The target is a DUF1508 domain-containing protein from Hyphomicrobiales.

Target sequence: MVSMIVFKPNPHALRVTPSAKEPGRFDWSIARDGVVVRQSVRSFGSEGASEADGDVAFREITARWQSAR

Starting antibody Fv, with its heavy chain (HC) and light chain (LC) each numbered sequentially: VH: EVQLVQSGAEVKKPGESLKISCKGSGYDVTTSWIGWVRQMPGKGLEWMGDILLLRSATTYSEKFKVQVTISADKSISTAYLQWSSLKASDTAMYYCAREVTFRESLGLYTLDYWGQGTLVTVSS VL: DIVMTQTPLSLSVTPGQPASISCRSSQSLLYIGDPNGLHWYLQKPGQSPQLLIYKASNRFSGVPDRFSGSGSGTDFTLKISRVEAEDVGVYYCSQNTEFPFTFGQGTKVEIK

In silico complex, binder last:
Amino acid sequence: MVSMIVFKPNPHALRVTPSAKEPGRFDWSIARDGVVVRQSVRSFGSEGASEADGDVAFREITARWQSAR
Amino acid sequence: EVQLVQSGAEVKKPGESLKISCKGSGYDVTTSWIGWVRQMPGKGLEWMGDILLLRSATTYSEKFKVQVTISADKSISTAYLQWSSLKASDTAMYYCAREVTFRESLGLYTLDYWGQGTLVTVSS
Amino acid sequence: DIVMTQTPLSLSVTPGQPASISCRSSQSLLYIGDPNGLHWYLQKPGQSPQLLIYKASNRFSGVPDRFSGSGSGTDFTLKISRVEAEDVGVYYCSQNTEFPFTFGQGTKVEIK
């Protein structure tokens, strides 16, 4: 029997969605394997601003995951 | 029209400091990452790191982390790459590039538009 | 760091003939079940690199349809169906799935 190390792909996804609480604004969330593990604490005036804020968190989470695997 | 305009070529001596610039226009520069890429003479491309101007958040390639500082002035849509003490081995072409994702693949980046490059020559 | 290996490193092509460049990564470039974080760039002589193909198979705006990308996981291919004089330069693949982003060594394409 041959043992193989299977490299797992990054399980995280960043999403930007219209804010339910504040019409015309945008929230972000990060899911791991489909389960939300982090989300924005404020809304943003554009998809780009929301994405930029979420990207900082996304890079932190994925870097931590990458170093621990 | 998306543009990234870099500062002009530099001729320096070892030990001197240097700060080169990359100014973006034609899009919302502050909410996009700007990456820096080195190309040594006759060699390939090496990603050095990037910066998100809005937050001054940086990511460094470990290789370059102690060699350079990436910074920005978001009020003028400009990213910087700087050395405190240049070495002859820093002689290279330095490109900046806009890093973008596509809505269906957020967090997965491409370098879609590049600056014209800044040639840095370090010699005694 | 993910190592990107291109083959061949140099390619001399008769005009009008096809060209194929291989790019292999040291680990899978798949994002959760979907896109590959693999991109192709061309650096024409004396110019900055320009994006050709993103996410393995998507042509960037303005890129002629004679360029196509394929592959998944660790093995990727860039094809030029009919090489033209303007296609000369160095082709690079890159991965942007994890930091640091990394490039292949480059494939120099020349007309013979």
């Amino acid at each position: 029997m041959v043992s193989m190390i299977v490299f797992k792909p990054n399980p995280h996804a960043l999403r930007v969605t219209p804010s339910a609480k504040e019409p015309g604004r945008f929230d972000w969330s990060i899911a791991r394997d489909g389960v939300v593990v982090r989300q924005s604490v404020r809304s943003f005036g554009s998809e780009g601003a929301s994405e930029a804020d979420g990207d900082v968190a996304f890079r932190e989470i994925t870097a931590r995951w990458q170093s621990a695997r | 029209e998306v543009q990234l305009v870099q500062s002009g070529a530099e001729v320096k001596k070892p030990g001197e400091s240097l700060k080169i610039s990359c100014k973006g226009s034609g899009y919302d520069v502050t909410t996009s990452w700007i990456g820096w890429v080195r190309q040594m003479p006759g060699k390939g491309l090496e990603w050095m790191g990037d910066i998100l101007l809005l937050r001054s958040a940086t990511t460094y390639s470990e290789k370059f982390k102690v060699q350079v500082t990436i910074s920005a002035d978001k009020s003028i849509s400009t990213a910087y790459l700087q050395w405190s003490s240049l070495k002859a081995s820093d002689t290279a072409m330095y490109y900046c590039a806009r890093e973008v994702t596509f809505r269906e693949s957020l967090g997965l980046y491409t370098l879609d538009y590049w600056g014209q490059g800044t040639l840095v020559t370090v010699s005694s | 760091d993910i190592v990107m290996t291109q083959t061949p490193l140099s390619l001399s092509v008769t005009p009008g003939q096809p060209a194929s460049i291989s790019c292999r990564s040291s680990q899978s470039l798949l994002y959760i079940g979907d896109p590959n974080g693999l991109h192709w760039y061309l650096q024409k002589p004396g110019q900055s690199p320009q994006l050709l193909i993103y996410k393995a198979s998507n042509r960037f705006s303005g890129v002629p349809d004679r360029f196509s990308g394929s592959g998944s996981g660790t093995d990727f291919t860039l094809k030029i169906s009919r090489v033209e004089a303007e296609d000369v330069g160095v082709y690079y693949c890159s991965q942007n799935t994890e930091f640091p982003f990394t490039f292949g060594q480059g494939t120099k394409v020349e007309i013979k």

Every structure and outcome here comes from computational prediction rather than measurement.

How does LC F99Y affect the predicted favourability of binding?

Result: It goes down relative to the starting design, which remains the baseline, meaning the best design so far. In CDR-L3, LC F99 rests against target R59 and makes a backbone hydrogen bond to target Q66. Tyrosine adds only a hydroxyl, yet the variant cannot be placed reliably, suggesting that a nonpolar ring suits this spot better.

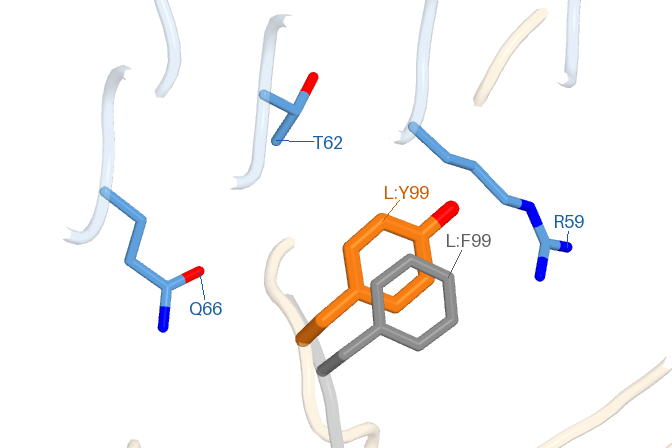
LC F99Y beside target R59, T62 and Q66, with the old side chain gray, the new one orange and the target's residues blue. Here and below, any dashes link polar atoms that lie close in one sampled model; the discussion ignores those that don't recur across predictions.

Would HC T59R be expected to tighten or loosen the grip on the target?

Result: Loosen it, by a lot. HC T59, in CDR-H2, hydrogen-bonds to target R59, and with arginine there the model finds no dependable binding arrangement. A long, positive side chain would probably crowd and repel the target's own arginine.

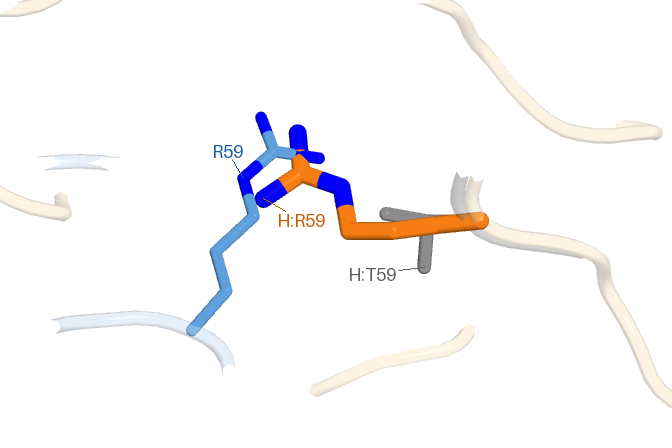
HC T59R overlaid on the baseline pose, beside target R59.

Is it correct to say that HC R55F outperforms the baseline in predicted binding?

Result: No; it underperforms badly. HC R55, in CDR-H2, forms a salt bridge with target D53 and lies against target V56. The variant's placement is uncertain, so the cause can only be inferred: a bulky, nonpolar ring may be a poor neighbour for the charged aspartate.

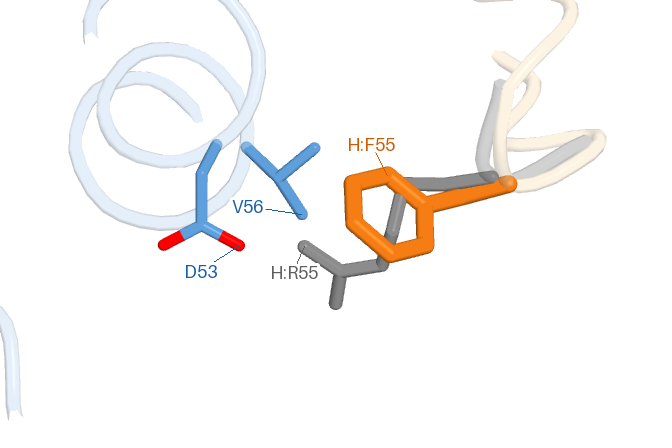
HC R55F overlaid on the baseline pose, beside target D53 and V56.

What does HC W33F do to the computed favourability of binding?

Result: It falls sharply. HC W33, in CDR-H1, lies across D55, V56 and R59 on the target's helix. Phenylalanine yields no trustworthy pose, perhaps because its smaller ring covers less of the helix and cannot donate a hydrogen bond.

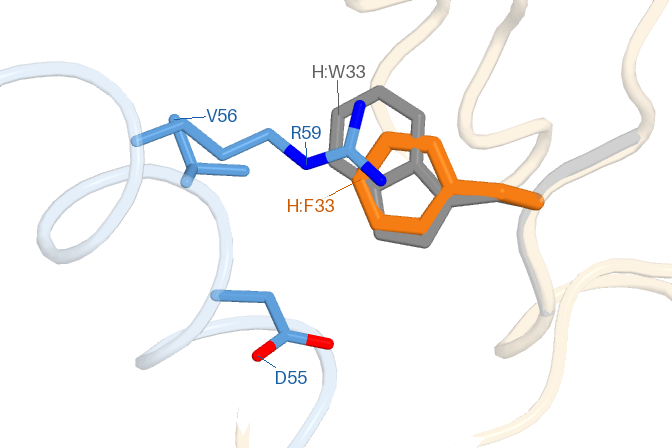
HC W33F overlaid on the baseline pose, beside target D55, V56 and R59.

Would LC P35N tighten or loosen the modelled grip?

Result: Tighten it, and the substitution joins the baseline. Neither residue at this CDR-L1 position keeps contact with the target. Elsewhere, HC T31 gains packing against target A49, while LC I32 loses it against target N10 and H12. Replacing a rigid proline may let the loop settle differently, but the contacts alone do not explain the gain.

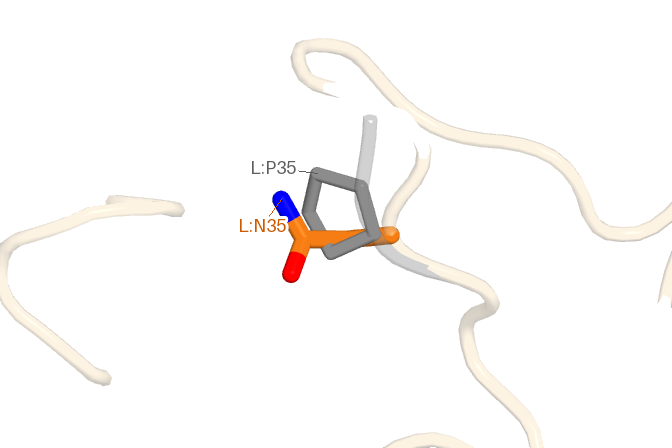
LC P35N, with no target residue near enough to draw.

Is LC F99Y predicted to outperform the baseline now that both carry LC P35N?

Result: No; it underperforms. In this baseline, LC F99 simply packs against target R59. Tyrosine keeps that packing and adds a hydrogen bond to the same arginine, plus a backbone hydrogen bond to target Q66. These contacts do not account for the decline, but phenylalanine is favoured in both backgrounds.

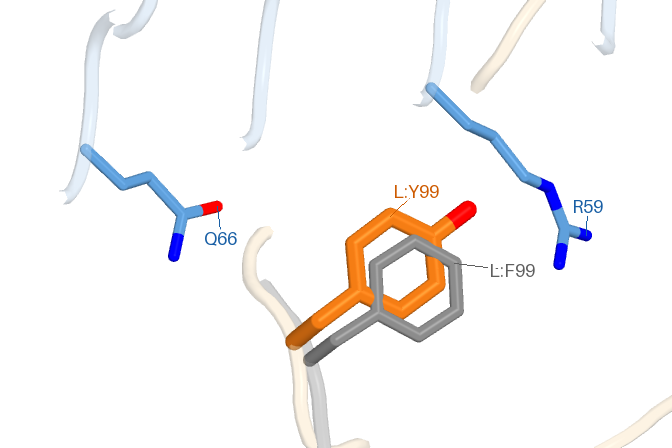
LC F99Y beside target R59 and Q66.

How is the predicted thermodynamic favourability of binding affected by HC E99V?

Result: It goes up greatly, and the substitution is carried forward. HC E99, in CDR-H3, forms a salt bridge with target R59, whereas valine only grazes that residue. The arginine already has an acidic partner in HC D50. A second carboxylate may therefore cost more to strip of water than it repays, making a small nonpolar side chain the better fit.

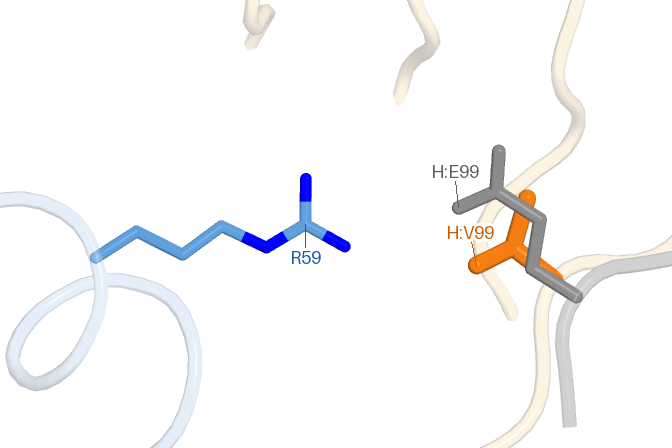
HC E99V beside target R59.

Is LC N96G expected to tighten or loosen the hold on the target?

Result: Tighten it, so it enters the baseline alongside LC P35N and HC E99V. This CDR-L3 position has no lasting contact with the target before or after. Glycine might relieve crowding or backbone strain within the loop, though the contacts offer no explanation.

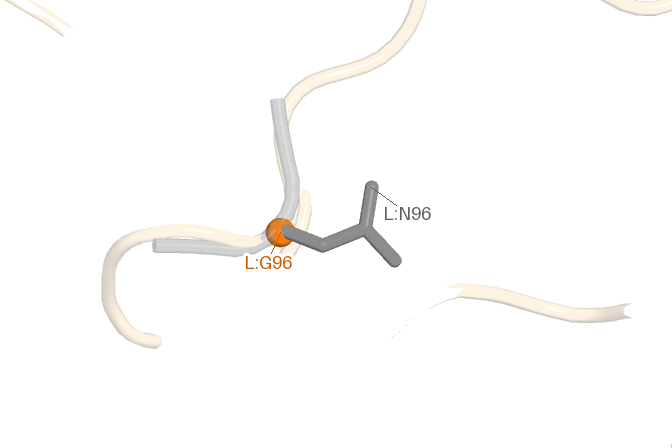
LC N96G, with no target residue close enough to show.

Does the HC L52D variant beat the baseline in computed binding?

Result: No; it falls far short. HC L52, in CDR-H2, makes a nonpolar contact with target A52, and the aspartate variant has no reliable placement. It likely gives up that packing while bringing negative charge toward a helix that already carries target E51, D53 and D55.

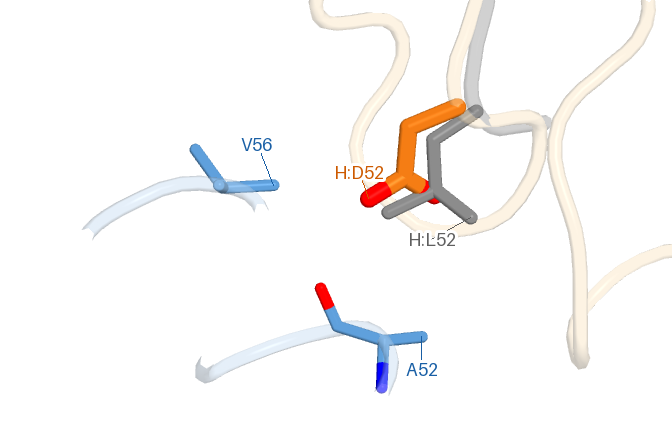
HC L52D overlaid on the baseline pose, beside target A52 and V56.

How does the modelled favourability of binding respond to HC L106V?

Result: It is essentially unaffected, and the baseline stands. HC L106, in CDR-H3, touches target L14 and E51, while the shorter valine reaches only L14. HC T101 also loses contact with target E51, and LC I32 shifts from target A13 to P11. Keeping a nonpolar contact with the target's strand may be enough here.

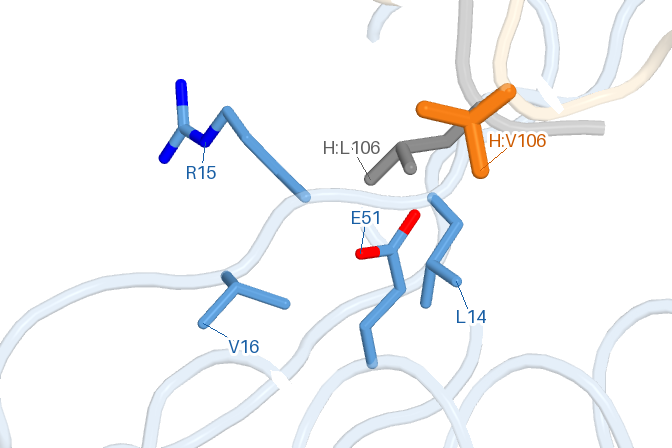
HC L106V beside target L14, R15, V16 and E51.

Would HC T101K tighten or loosen the predicted grip?

Result: Neither, likely, so threonine stays. HC T101, in CDR-H3, sits against target E51. Lysine packs against both target E51 and D55 and forms salt bridges with them, while HC L106 loses target E51 and LC I32 gains target P11. The new charge pairs may only just repay the cost of desolvating and ordering a flexible side chain.

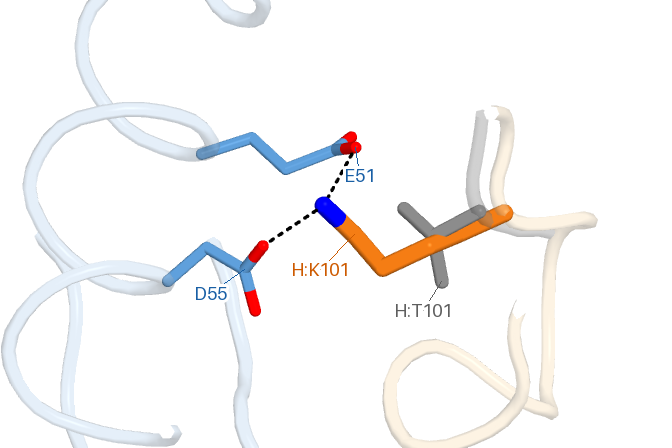
HC T101K beside target E51 and D55.

Is it correct to say that HC L106P outperforms the baseline in modelled binding?

Result: No; it is on par, and leucine is kept. Proline retains the contact with target L14 and trades target E51 for A13. LC I32 moves from target A13 to P11, HC T101 loses target E51, and LC F99 loses its backbone hydrogen bond to target Q66. As with valine, a compact nonpolar residue against the strand seems sufficient.

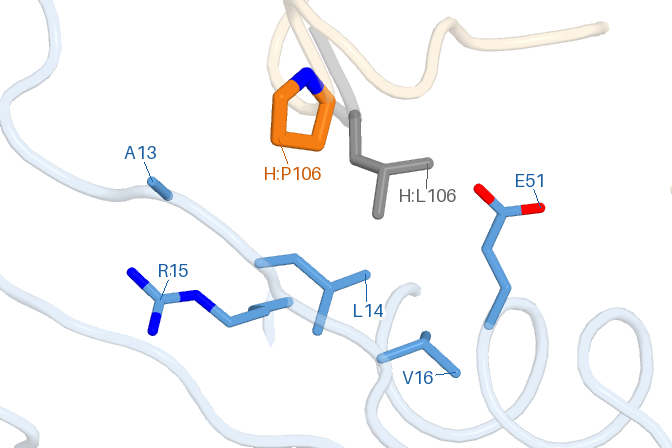
HC L106P beside target A13, L14, R15, V16 and E51.

What happens to the predicted favourability of binding with HC T101Y?

Result: It goes down. Tyrosine extends threonine's packing from target E51 to D55 as well, but HC L106 loses target E51 and LC I32 loses target A13. The ring may disturb its neighbours without offering the acidic patch a compensating charge, as lysine does.

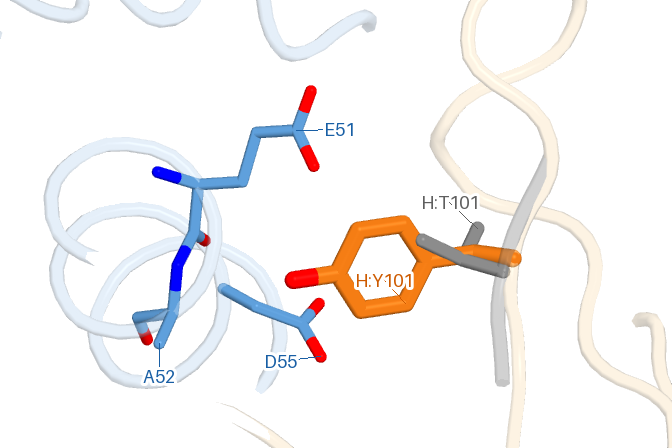
HC T101Y beside target E51, A52 and D55.

Would HC R103K tighten or loosen the computed hold on the target?

Result: Probably neither, and arginine remains. HC R103, in CDR-H3, both packs against target E47 and forms a salt bridge with it. Lysine loses the packing but pairs with target E47 and E51, which suggests that either positive side chain suits this acidic end of the helix.

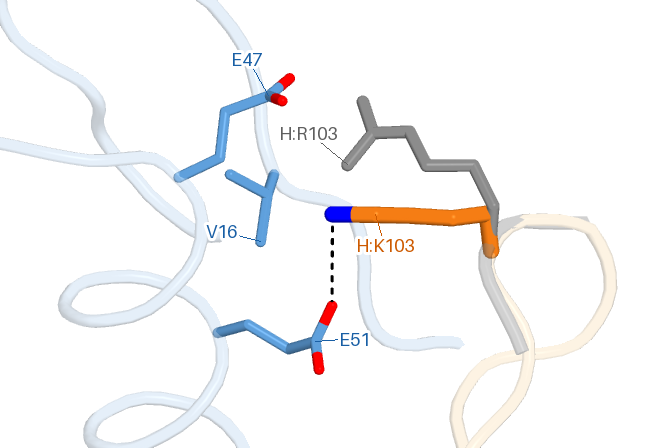
HC R103K beside target V16, E47 and E51.

Is the HC T59D variant predicted to bind better than the baseline?

Result: No; it does far worse. The threonine's hydrogen bond to target R59 is gone, and the antibody adopts a different pose. There the aspartate forms salt bridges with target R25 and R42, lies against target F44 and hydrogen-bonds to the backbone of target G45. With arginine also faring poorly, the original site appears to prefer a small, neutral partner at this position.

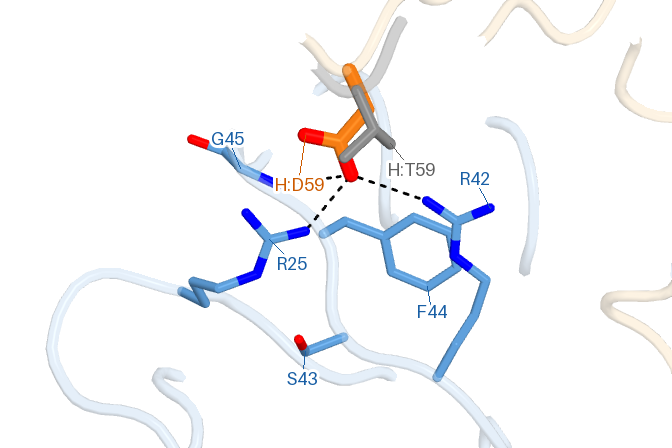
HC T59D beside target R25, R42, S43, F44 and G45, with the baseline binder overlaid on the variant's pose.

How does HC D50K affect the expected favourability of binding?

Result: It drops steeply. HC D50, in CDR-H2, supplies the baseline's only salt bridge to target R59, and the lysine variant cannot be positioned with confidence. Reversing the charge presumably turns that attraction into repulsion.

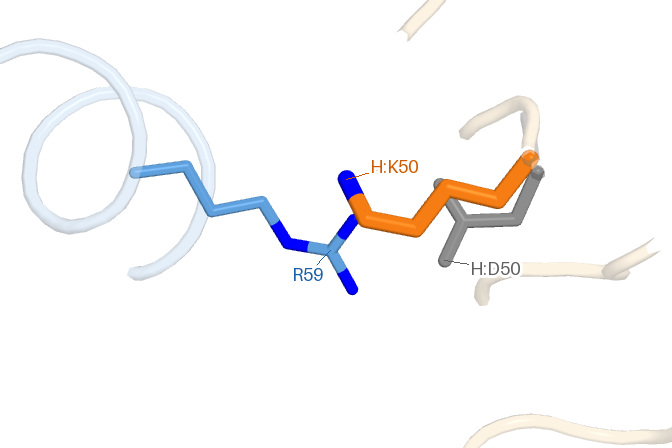
HC D50K overlaid on the baseline pose, beside target R59.

Would HC R55N be expected to tighten or loosen the grip?

Result: Neither, likely, and the baseline is unchanged. Asparagine gives up the salt bridge to target D53 and only brushes target V56, while HC T101 loses its contact with target E51. The bridge thus appears dispensable, and phenylalanine's poor showing more plausibly reflects its ring shape or nonpolar character.

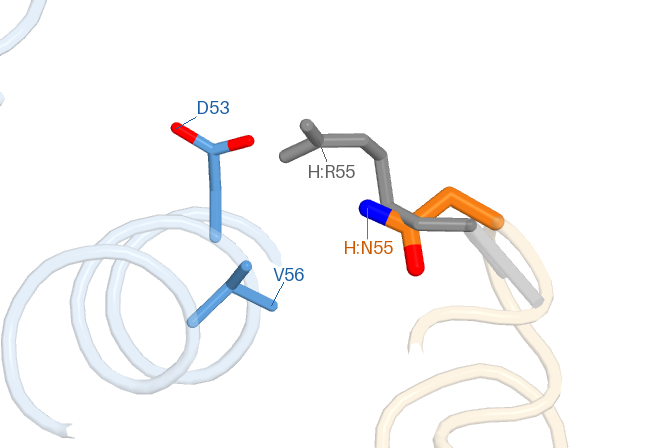
HC R55N beside target D53 and V56.

Which design comes out best overall?

It is the variant combining HC E99V with LC P35N/N96G. Its predicted binding is far better than that of the starting design, and its interface is modelled with confidence.

Final sequence: VH: EVQLVQSGAEVKKPGESLKISCKGSGYDVTTSWIGWVRQMPGKGLEWMGDILLLRSATTYSEKFKVQVTISADKSISTAYLQWSSLKASDTAMYYCARVVTFRESLGLYTLDYWGQGTLVTVSS VL: DIVMTQTPLSLSVTPGQPASISCRSSQSLLYIGDNNGLHWYLQKPGQSPQLLIYKASNRFSGVPDRFSGSGSGTDFTLKISRVEAEDVGVYYCSQGTEFPFTFGQGTKVEIK

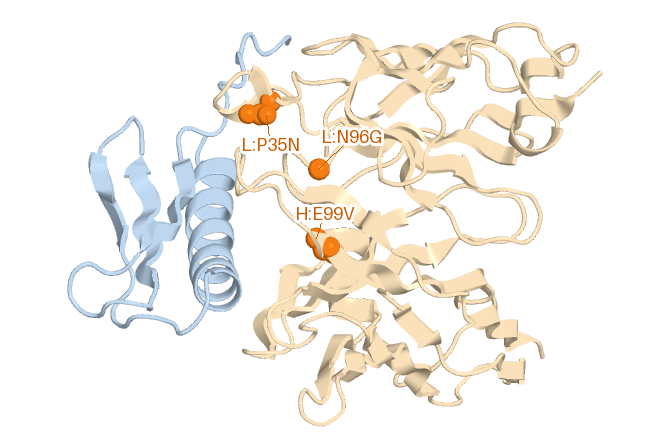
The whole final complex, with the target pale blue, the binder pale orange and the side chains that differ from the start as orange spheres.

What does this target want from a binder?

The predictions favour an interface built around target R59 and the helix that carries it. That arginine is best served by one acidic partner at HC D50, a neutral hydrogen-bonding partner at HC T59, and aromatic packing from HC W33, HC Y109 and LC F99. Nearby, valine is much preferred to glutamate at HC position 99. HC W33 and HC Y109 also hydrogen-bond to target D55, and nonpolar HC L52 covers target A52.

Other contacts are more forgiving in the models. HC position 103 accepts arginine or lysine opposite target E47, and HC position 106 accepts leucine, valine or proline against target L14. HC position 101 takes threonine or lysine, and HC position 55 takes arginine or asparagine. Away from direct contact, asparagine at LC position 35 and glycine at LC position 96 are favoured, possibly through loop shape.

The predictions argue against a charge of either sign at HC position 59, a positive charge at HC position 50, an acid at HC position 52 and a smaller ring at HC position 33. They also disfavour the aromatic residues tried at HC positions 55 and 101, and a hydroxyl on LC F99. Extra salt bridges or hydrogen bonds do not by themselves improve predicted binding to this target.